# Substitutions in a minibinder against a bacterial nucleotidyltransferase

Target, a bacterial nucleotidyltransferase: MNRDWESVFTTWSQGPSKTEQERAENAERQIRQAIHASEKLKNRNIKVFTQGSYRNRVNVRKDSDVDIGVVCFDTFFPEYPDDNVKAELNKSFSDGVYTYALFKNELEEALVARFGREAVSRGSKSFDIKENTYRVESDVAAFFEHRRYTSVTHYLSGVEMIPDDYTPPRVRNWPDQHYQNGVSKNDATSRRYKRVVRIIKTLCNEMASKKIKSAEDTPSFLVECLVFNASNECFGYQSFKPMVRAVLAELFNNTMNDQKCSEWGEVSELKYLFRSSQPWTRQGAHQFISDAWDYVGYE

Starting binder: SQLKRLVRELDYEDDVKDDVVLMAEYVMQGKGITLAQAIRELLAILRARRDDPKYTDSSEIDQTEKYIEFLEKLEKALAAE

The predicted pose of the binder on its target:
């Protein structure tokens, strides 16, 4: 390949445009309006937020969907460190009458009332809201708060959902911790971390468009987590071509066996990256990194 | 409840029991159907997943088989009432 990879990576490193940010803000506003118009939801303690690549400013130009989270705080899903903490907290907890199933159904009703039945599609994990001339396509996920208790008096706050196909039976996410840790790494790498995430996401998308299976099997979220686990020293180059090389080399070496990356986490650092509960494997990630190296033409 | 009592009587790990209760309650509440109907629906979904050739991860398949086994025993226990 006789490509000027430095120029290509410079283009791929660019963050979202002003127009893309405005589209995300508009999508959030339209979801809030749908909730406020719902007699069943308007008085509940609900927060609407942009999540995923748009929130973390790691979306790439091919990604047009806005991920919207809708969290109801009227109840929560708990997780306990042991039976003693569970027993103690259950003395003060009462059973809520508002269920996640009811909330998800009521959110669907609100979205349909706002956007129409033909624009709203219910998937297993989210509602897809179709684009038109004035709005971008949106993925809307319904959540309750997840509380990971570390003691009787302390917990970490995340979000939790139940997919309609139970694959898996529950999904726990840590969007605030993900955001904060991403900002922290970006600051620690002279704002290069997120640029490299965008480069490698776009590289993965291009490889997938050429039917390279390892790239087809690698989600954008996994790419973000892989780059997060590369040491900060990998980002110490003045140009992108050697920087991407350093990142891919370190990721290749550390994904060769389970022991070198068994403690790697998602960007939130609250969930292990390579466990049987994840939809991806270390071996798949290793193969993608190897194929990306070859695709660019590194030696 | 009947669901939690029957689940308690089956010999499975607490996290597997919690998952089965979660799934059954979600189906019952979401569709307004009985426990017997919810078990049948869950079994249909999980069996279709197990038998789908695009799902090849052995640990995911093993977990799905455990849920199917559990739900089959739960269905039998419910029918005995």
């Amino acid at each position: 390949m006789n490509r000027d990879w430095e120029s290509v990576f410079t283009t791929w490193s660019q963050g979202p445009s002003k127009t893309e940010q405005e589209r995300a803000e508009n999508a959030e506003r339209q979801i809030r309006q749908a909730i406020h118009a719902s007699e069943k939801l308007k008085n509940r303690n609900i927060k609407v937020f942009t999540q995923g690549s748009y929130r973390n400013r790691v979306n790439v130009r091919k990604d047009s969907d806005v991920d919207i989270g809708v969290v109801c705080f009227d109840t929560f899903f708990p997780e306990y460190p042991d039976d003693n903490v569970k027993a103690e907290l259950n003395k003060s907890f009462s059973d809520g009458v508002y269920t996640y199933a009811l909330f998800k159904n009521e959110l669907e009703e609100a979205l349909v009332a706002r956007f129409g039945r033909e624009a709203v599609s219910r998937g297993s994990k989210s509602f897809d809201i179709k684009e038109n001339t004035y709005r971008v396509e949106s993925d809307v996920a319904a959540f309750f708060e997840h509380r990971r208790y570390t003691s009787v008096t302390h917990y970490l706050s995340g979000v939790e959902m139940i997919p309609d196909d139970y694959t898996p039976p529950r999904v726990r996410n840590w969007p605030d911790q993900h955001y904060q840790n991403g900002v922290s790494k970006n600051d620690a790498t002279s704002r290069r971390y997120k640029r490299v995430v965008r480069i490698i996401k776009t590289l993965c998308n291009e490889m997938a468009s050429k039917k390279i299976k390892s790239a087809e099997d690698t989600p954008s979220f996994l790419v973000e987590c892989l780059v997060f686990n590369a040491s900060n020293e990998c980002f110490g180059y003045q140009s992108f071509k050697p920087m991407v090389r350093a990142v891919l080399a370190e990721l290749f070496n550390n994904t060769m066996n389970d022991q070198k990356c068994s403690e790697w986490g998602e960007v939130s650092e609250l969930k292990y990256l390579f466990r049987s509960s994840q939809p991806w494997t270390r071996q798949g990630a290793h193969q993608f990194i190897s194929d990306a190296w070859d695709y660019v033409g590194y030696e | 409840s009947q669901l939690k009592r029957l689940v308690r009587e089956l010999d499975y790990e607490d996290d597997v029991k919690d998952d089965v209760v979660l799934m059954a309650e979600y189906v019952m509440q979401g569709k307004g159907i009985t426990l017997a109907q919810a078990i049948r629906e869950l079994l249909a979904i999980l069996r279709a997943r197990r038998d789908d050739p695009k799902y090849t991860d052995s640990s995911e398949i093993d977990q799905t088989e455990k849920y199917i086994e559990f739900l089959e025993k739960l269905e039998k226990a419910l029918a005995a009432e």

All structures and binding effects here are computed predictions, so experiments might show something different.

## Round 1: D57->N

Binder D57 sits in a loop and only grazes target S276. The way I see it, D57->N is a predicted gain for binding, and the variant becomes the reference, the design that the next substitution builds on and is compared with. N57 lightly brushes target S276 and Q278. Such faint contacts explain little, though a neutral amide may suit this polar loop better than a charged carboxylate.

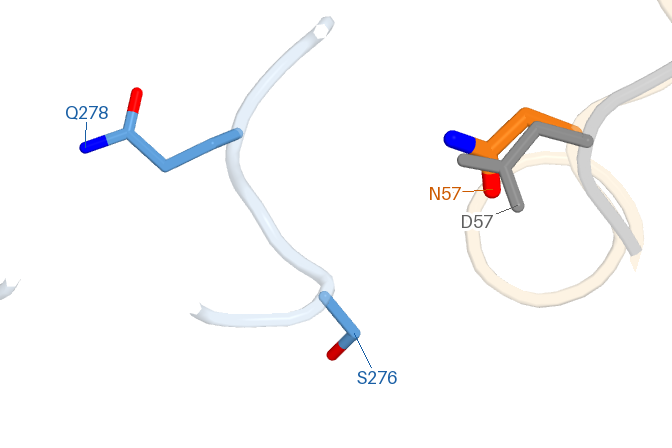
D57->N beside target S276 and Q278, with the old side chain in gray, the new one in orange and target residues in blue. Each close-up shows one of several predicted models, with close polar atoms joined by dashes; the discussion ignores those that don't recur across predictions.

## Round 2: D19->Y

D19, in binder helix 2, forms a salt bridge with target R170. Honestly, the D19->Y mutant looks like a large step backward in the prediction, and the reference stands. The complex can no longer be modelled reliably. A likely cause is the loss of the negative charge that pairs with the arginine.

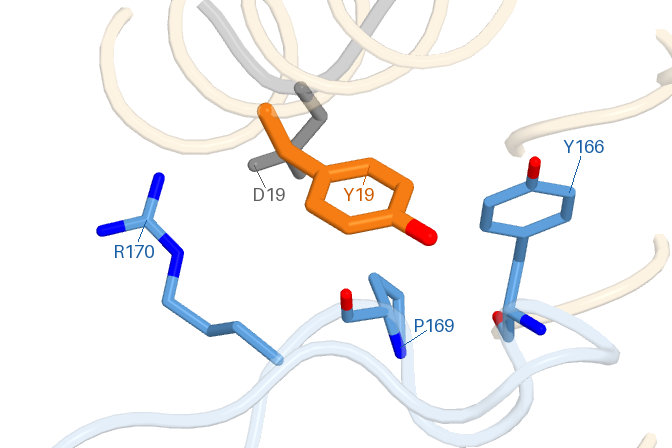
D19->Y with target Y166, P169 and R170.

## Round 3: Y26->W

Y26, in binder helix 2, nestles among target Y100, A101, I162 and Y166 and hydrogen-bonds to target K104, R122 and D164. Mutant Y26->W; predicted target binding is diminished, so tyrosine stays.

W26 lies against target F77, I162 and Y166, and the binder shifts. Binder E13 and D15 pick up hydrogen bonds to target S276, but binder D19 loses its salt bridge, and binder L22 and Q29 come away from target I162 and T99, respectively. The larger indole probably cannot reproduce the fit and hydrogen bonding of tyrosine.

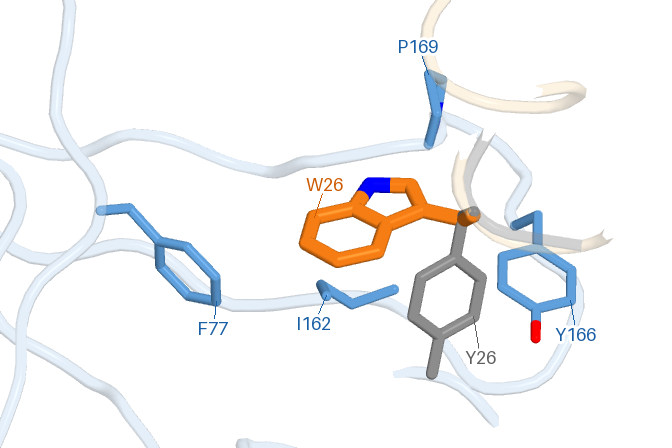
Y26->W with target F77, I162, Y166 and P169, the old binder superimposed on the new pose.

## Round 4: Q29->Y

Q29, in binder helix 2, rests against target T99. Against the reference, the Q29->Y variant loses heavily on predicted affinity and is set aside. No dependable binding arrangement emerges, so contacts cannot explain the loss. A rigid aromatic ring may fit poorly where the slimmer, flexible glutamine lies.

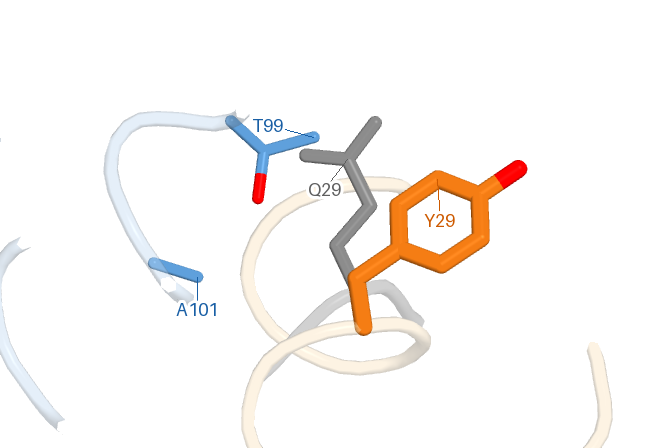
Q29->Y with target T99 and A101.

## Round 5: V27->A

V27, in binder helix 2, presses against target Y166. The V27->A variant is a keeper: it is predicted to bind the target better and becomes the reference. A27 hardly reaches that tyrosine, so added contact is not the explanation. Removing a beta-branched side chain may ease crowding, and alanine is also generally better suited to a helix.

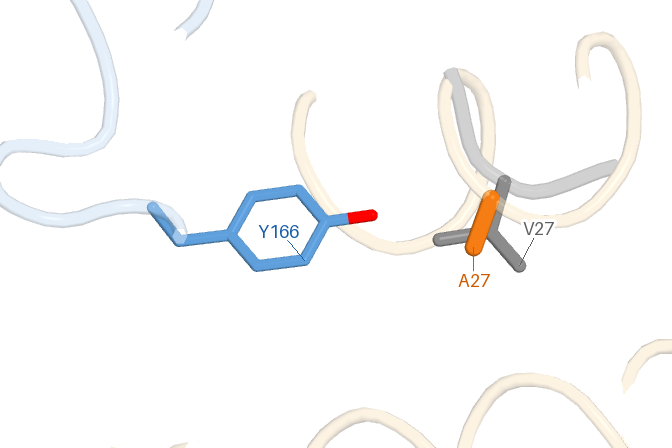
V27->A with target Y166.

## Round 6: D19->L

In the current reference, binder D19 leans on target P169 as well as pairing with target R170. The computed effect of D19->L on binding, judged against the reference, is a large reduction, and aspartate stays. The leucine variant cannot be placed on the target with any certainty. Leucine is much closer to aspartate in size than tyrosine is, which points to lost charge as the problem the two substitutions share.

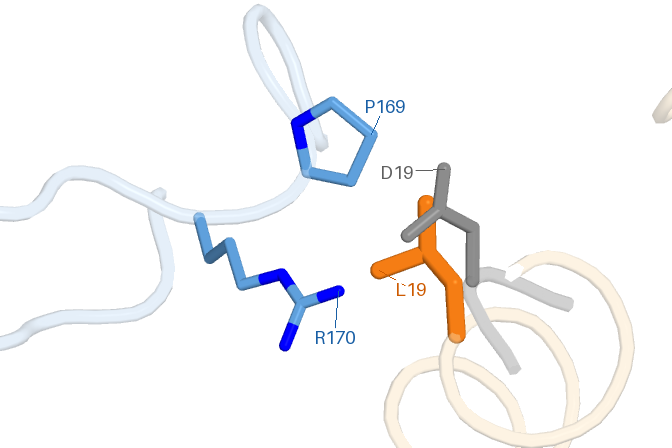
D19->L with target P169 and R170.

## Round 7: E60->T

E60, in binder helix 4, makes only glancing contact with target P279. The way I see it, E60->T is a non-event for predicted binding, and the reference keeps glutamate. T60 has no consistent partner on the target. The position seems peripheral, with little interaction to lose.

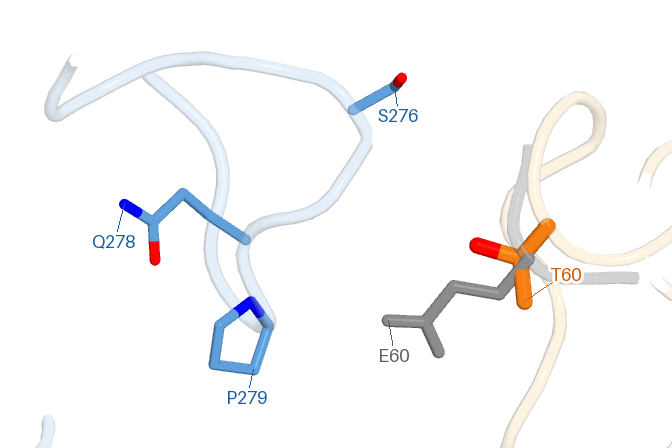
E60->T with target S276, Q278 and P279.

## Round 8: Y67->G

Y67, in binder helix 4, lies against target P169. Honestly, the modelled Y67->G mutant looks like a major step backward, and it is not carried forward. There is no trustworthy structure of the complex to inspect. Aromatic rings pair well with proline, and glycine presumably removes that surface while also making the helix less stable.

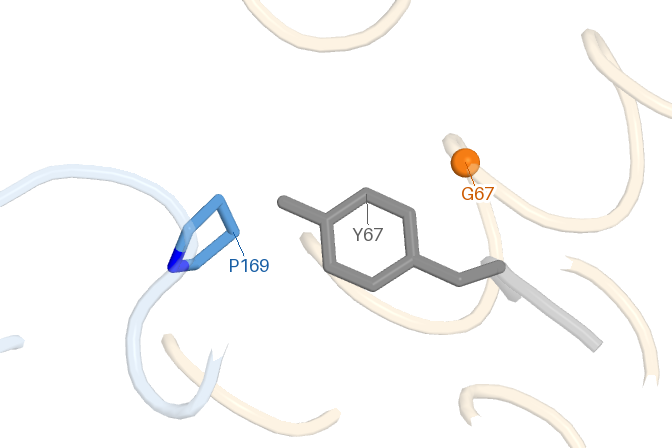
Y67->G with target P169.

## Round 9: M23->I

M23, in binder helix 2, touches both Y166 and P169 of the target. Mutant M23->I; computed target binding is sharply diminished, and methionine stays. I23 touches the same residues, so the contacts alone do not account for the drop. The flexible, unbranched methionine may follow this surface in a way that beta-branched isoleucine cannot, even though both are hydrophobic.

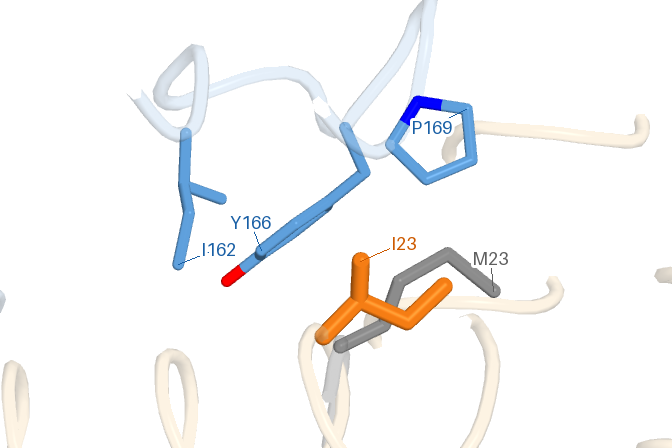
M23->I with target I162, Y166 and P169.

## Round 10: R49->N

R49, in binder helix 3, rests on target T167 in the current reference. Against that reference, the R49->N variant wins on predicted affinity and takes its place. N49 hydrogen-bonds to target T167 and to the backbone of target D165. A short amide can both donate and accept hydrogen bonds, and it likely meets this loop at less cost than immobilizing a long arginine.

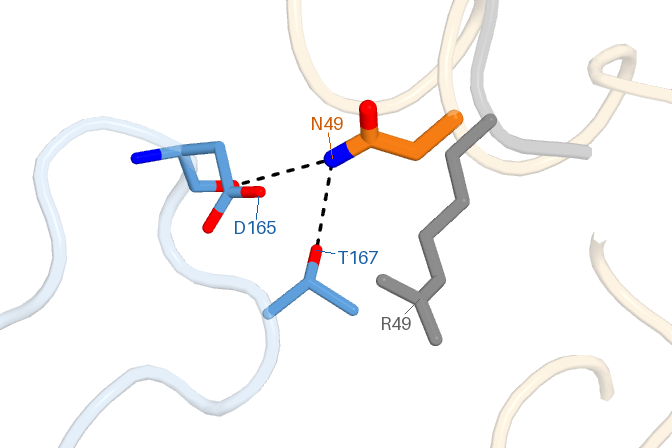
R49->N with target D165 and T167.

## Round 11: Y26->F

Binder Y26 combines ring contacts on target Y100, A101, I162 and Y166 with hydrogen bonds to target K104, R122 and D164. The Y26->F variant is one to drop: it is expected to bind the target worse than the reference.

F26 keeps the ring contacts and also lies against target K104, but the hydrogen bonds are gone. Elsewhere, binder N57 gains a hydrogen bond to the backbone of target S276, apparently too little to compensate. Since only the hydroxyl is removed, this suggests that the site needs the polar tip of tyrosine.

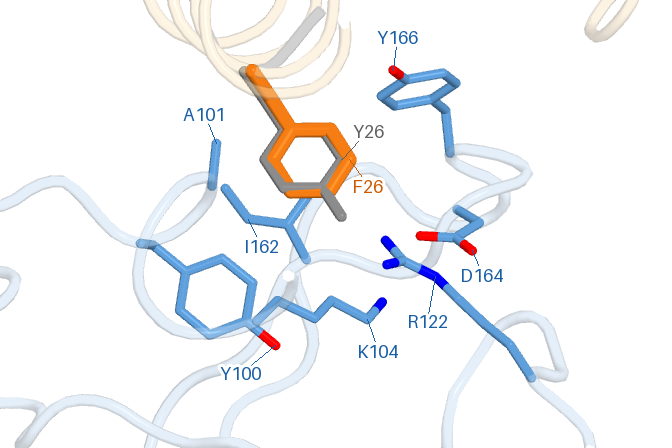
Y26->F with target Y100, A101, K104, R122, I162, D164 and Y166.

## Round 12: N57->L

In the reference as it now stands, binder loop residue N57 hydrogen-bonds to the backbone of target Q278. The predicted effect of N57->L on binding, judged against the reference, is a reduction, so asparagine stays. L57 settles against target Q278 and P279 without that bond. Nonpolar contact seems a poor exchange for satisfying a backbone polar group.

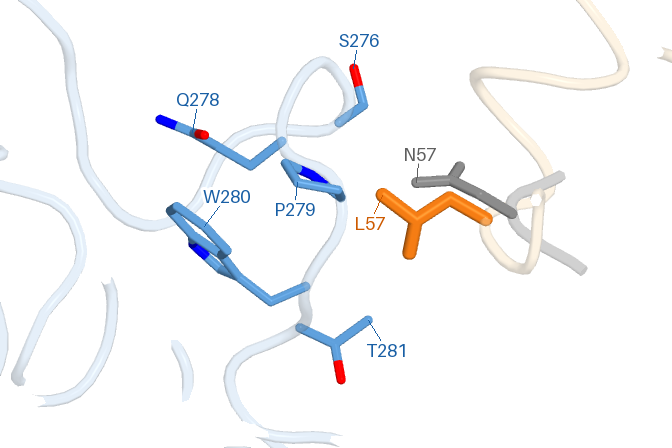
N57->L with target S276, Q278, P279, W280 and T281.

## Round 13: N49->I

N49, in binder helix 3, holds hydrogen bonds to target T167 and the backbone of target D165. The way I see it, N49->I is a loss for modelled binding, and the reference is unchanged. I49 still touches both residues but cannot hydrogen-bond through its side chain, and binder Y55 loses contact with target T167. Together with the arginine comparison, this suggests that both length and polarity matter here.

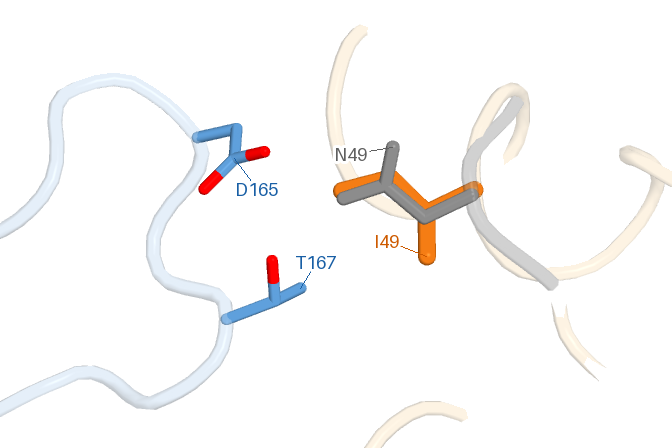
N49->I with target D165 and T167.

## Round 14: L22->V

L22, in binder helix 2, sits against target I162 and R170. Honestly, the L22->V mutant looks like a wash in the prediction, and the reference keeps leucine. V22 reaches the same target residues, so a somewhat smaller hydrophobic side chain appears to be enough.

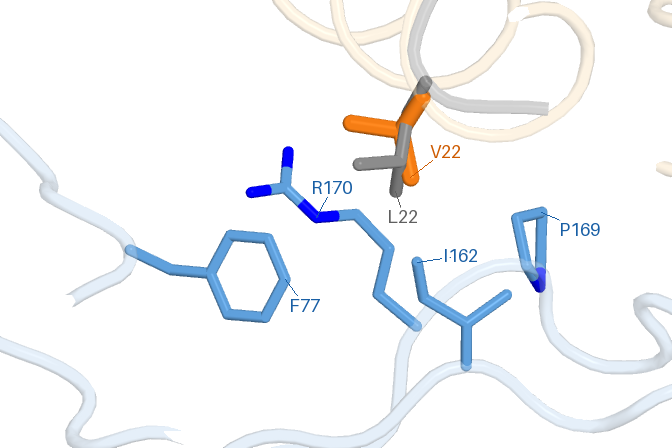
L22->V with target F77, I162, P169 and R170.

## Round 15: N57->P

N57 links its binder loop to the backbone of target Q278 through a hydrogen bond. Mutant N57->P; expected target binding is diminished, and the reference stands.

P57 makes no lasting contact with the target. Binder L22 gains contact with target F77, while binder D19 and Y55 lose theirs with target P169 and T167, respectively. Proline lacks the side-chain amide, and its constrained backbone may also reshape the loop.

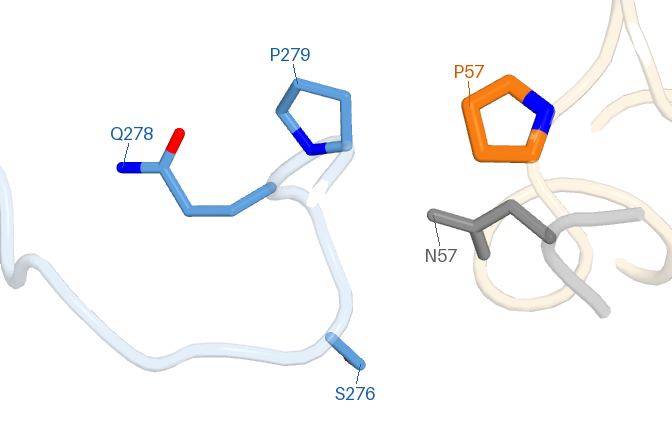
N57->P with target S276, Q278 and P279.

## Final design: D57->N, V27->A and R49->N

The best design is the reference set in round 10, which carries these three substitutions. It is predicted to bind far better than the starting binder, and its interface is modelled with confidence.

Final binder: SQLKRLVRELDYEDDVKDDVVLMAEYAMQGKGITLAQAIRELLAILRANRDDPKYTNSSEIDQTEKYIEFLEKLEKALAAE

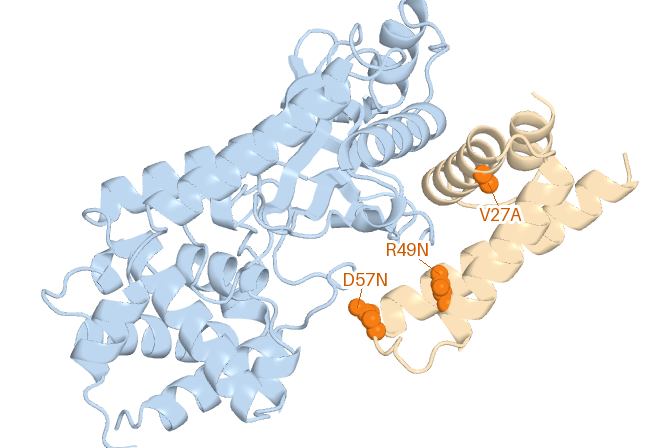
The whole final complex, with the target in pale blue, the binder in pale orange and side chains that differ from the start as orange spheres.

## What this target wants from a binder

The predictions favor an interface built around the target loop from I162 to R170, carried largely by binder helix 2. On that helix they favor an acidic D19 opposite target R170, a flexible M23 against target Y166 and P169, and Y26 with its hydroxyl reaching target K104, R122 and D164. Binder position 27 does better with small alanine than with valine, while position 22 accepts leucine or valine. From binder helix 4, aromatic Y67 adds cover for target P169.

Where the target offers loop backbone, the predictions favor short, neutral amides: binder N49 at target D165 and T167, and binder N57 at target Q278. Binder position 60 seems indifferent between glutamate and threonine.

On the binder, the predictions argue most strongly against a hydrophobic or aromatic residue at 19, isoleucine at 23, tyrosine in place of Q29 and glycine at 67. They also disfavor exchanging Y26 for phenylalanine or tryptophan, and replacing the amide at 49 or 57 with a nonpolar side chain.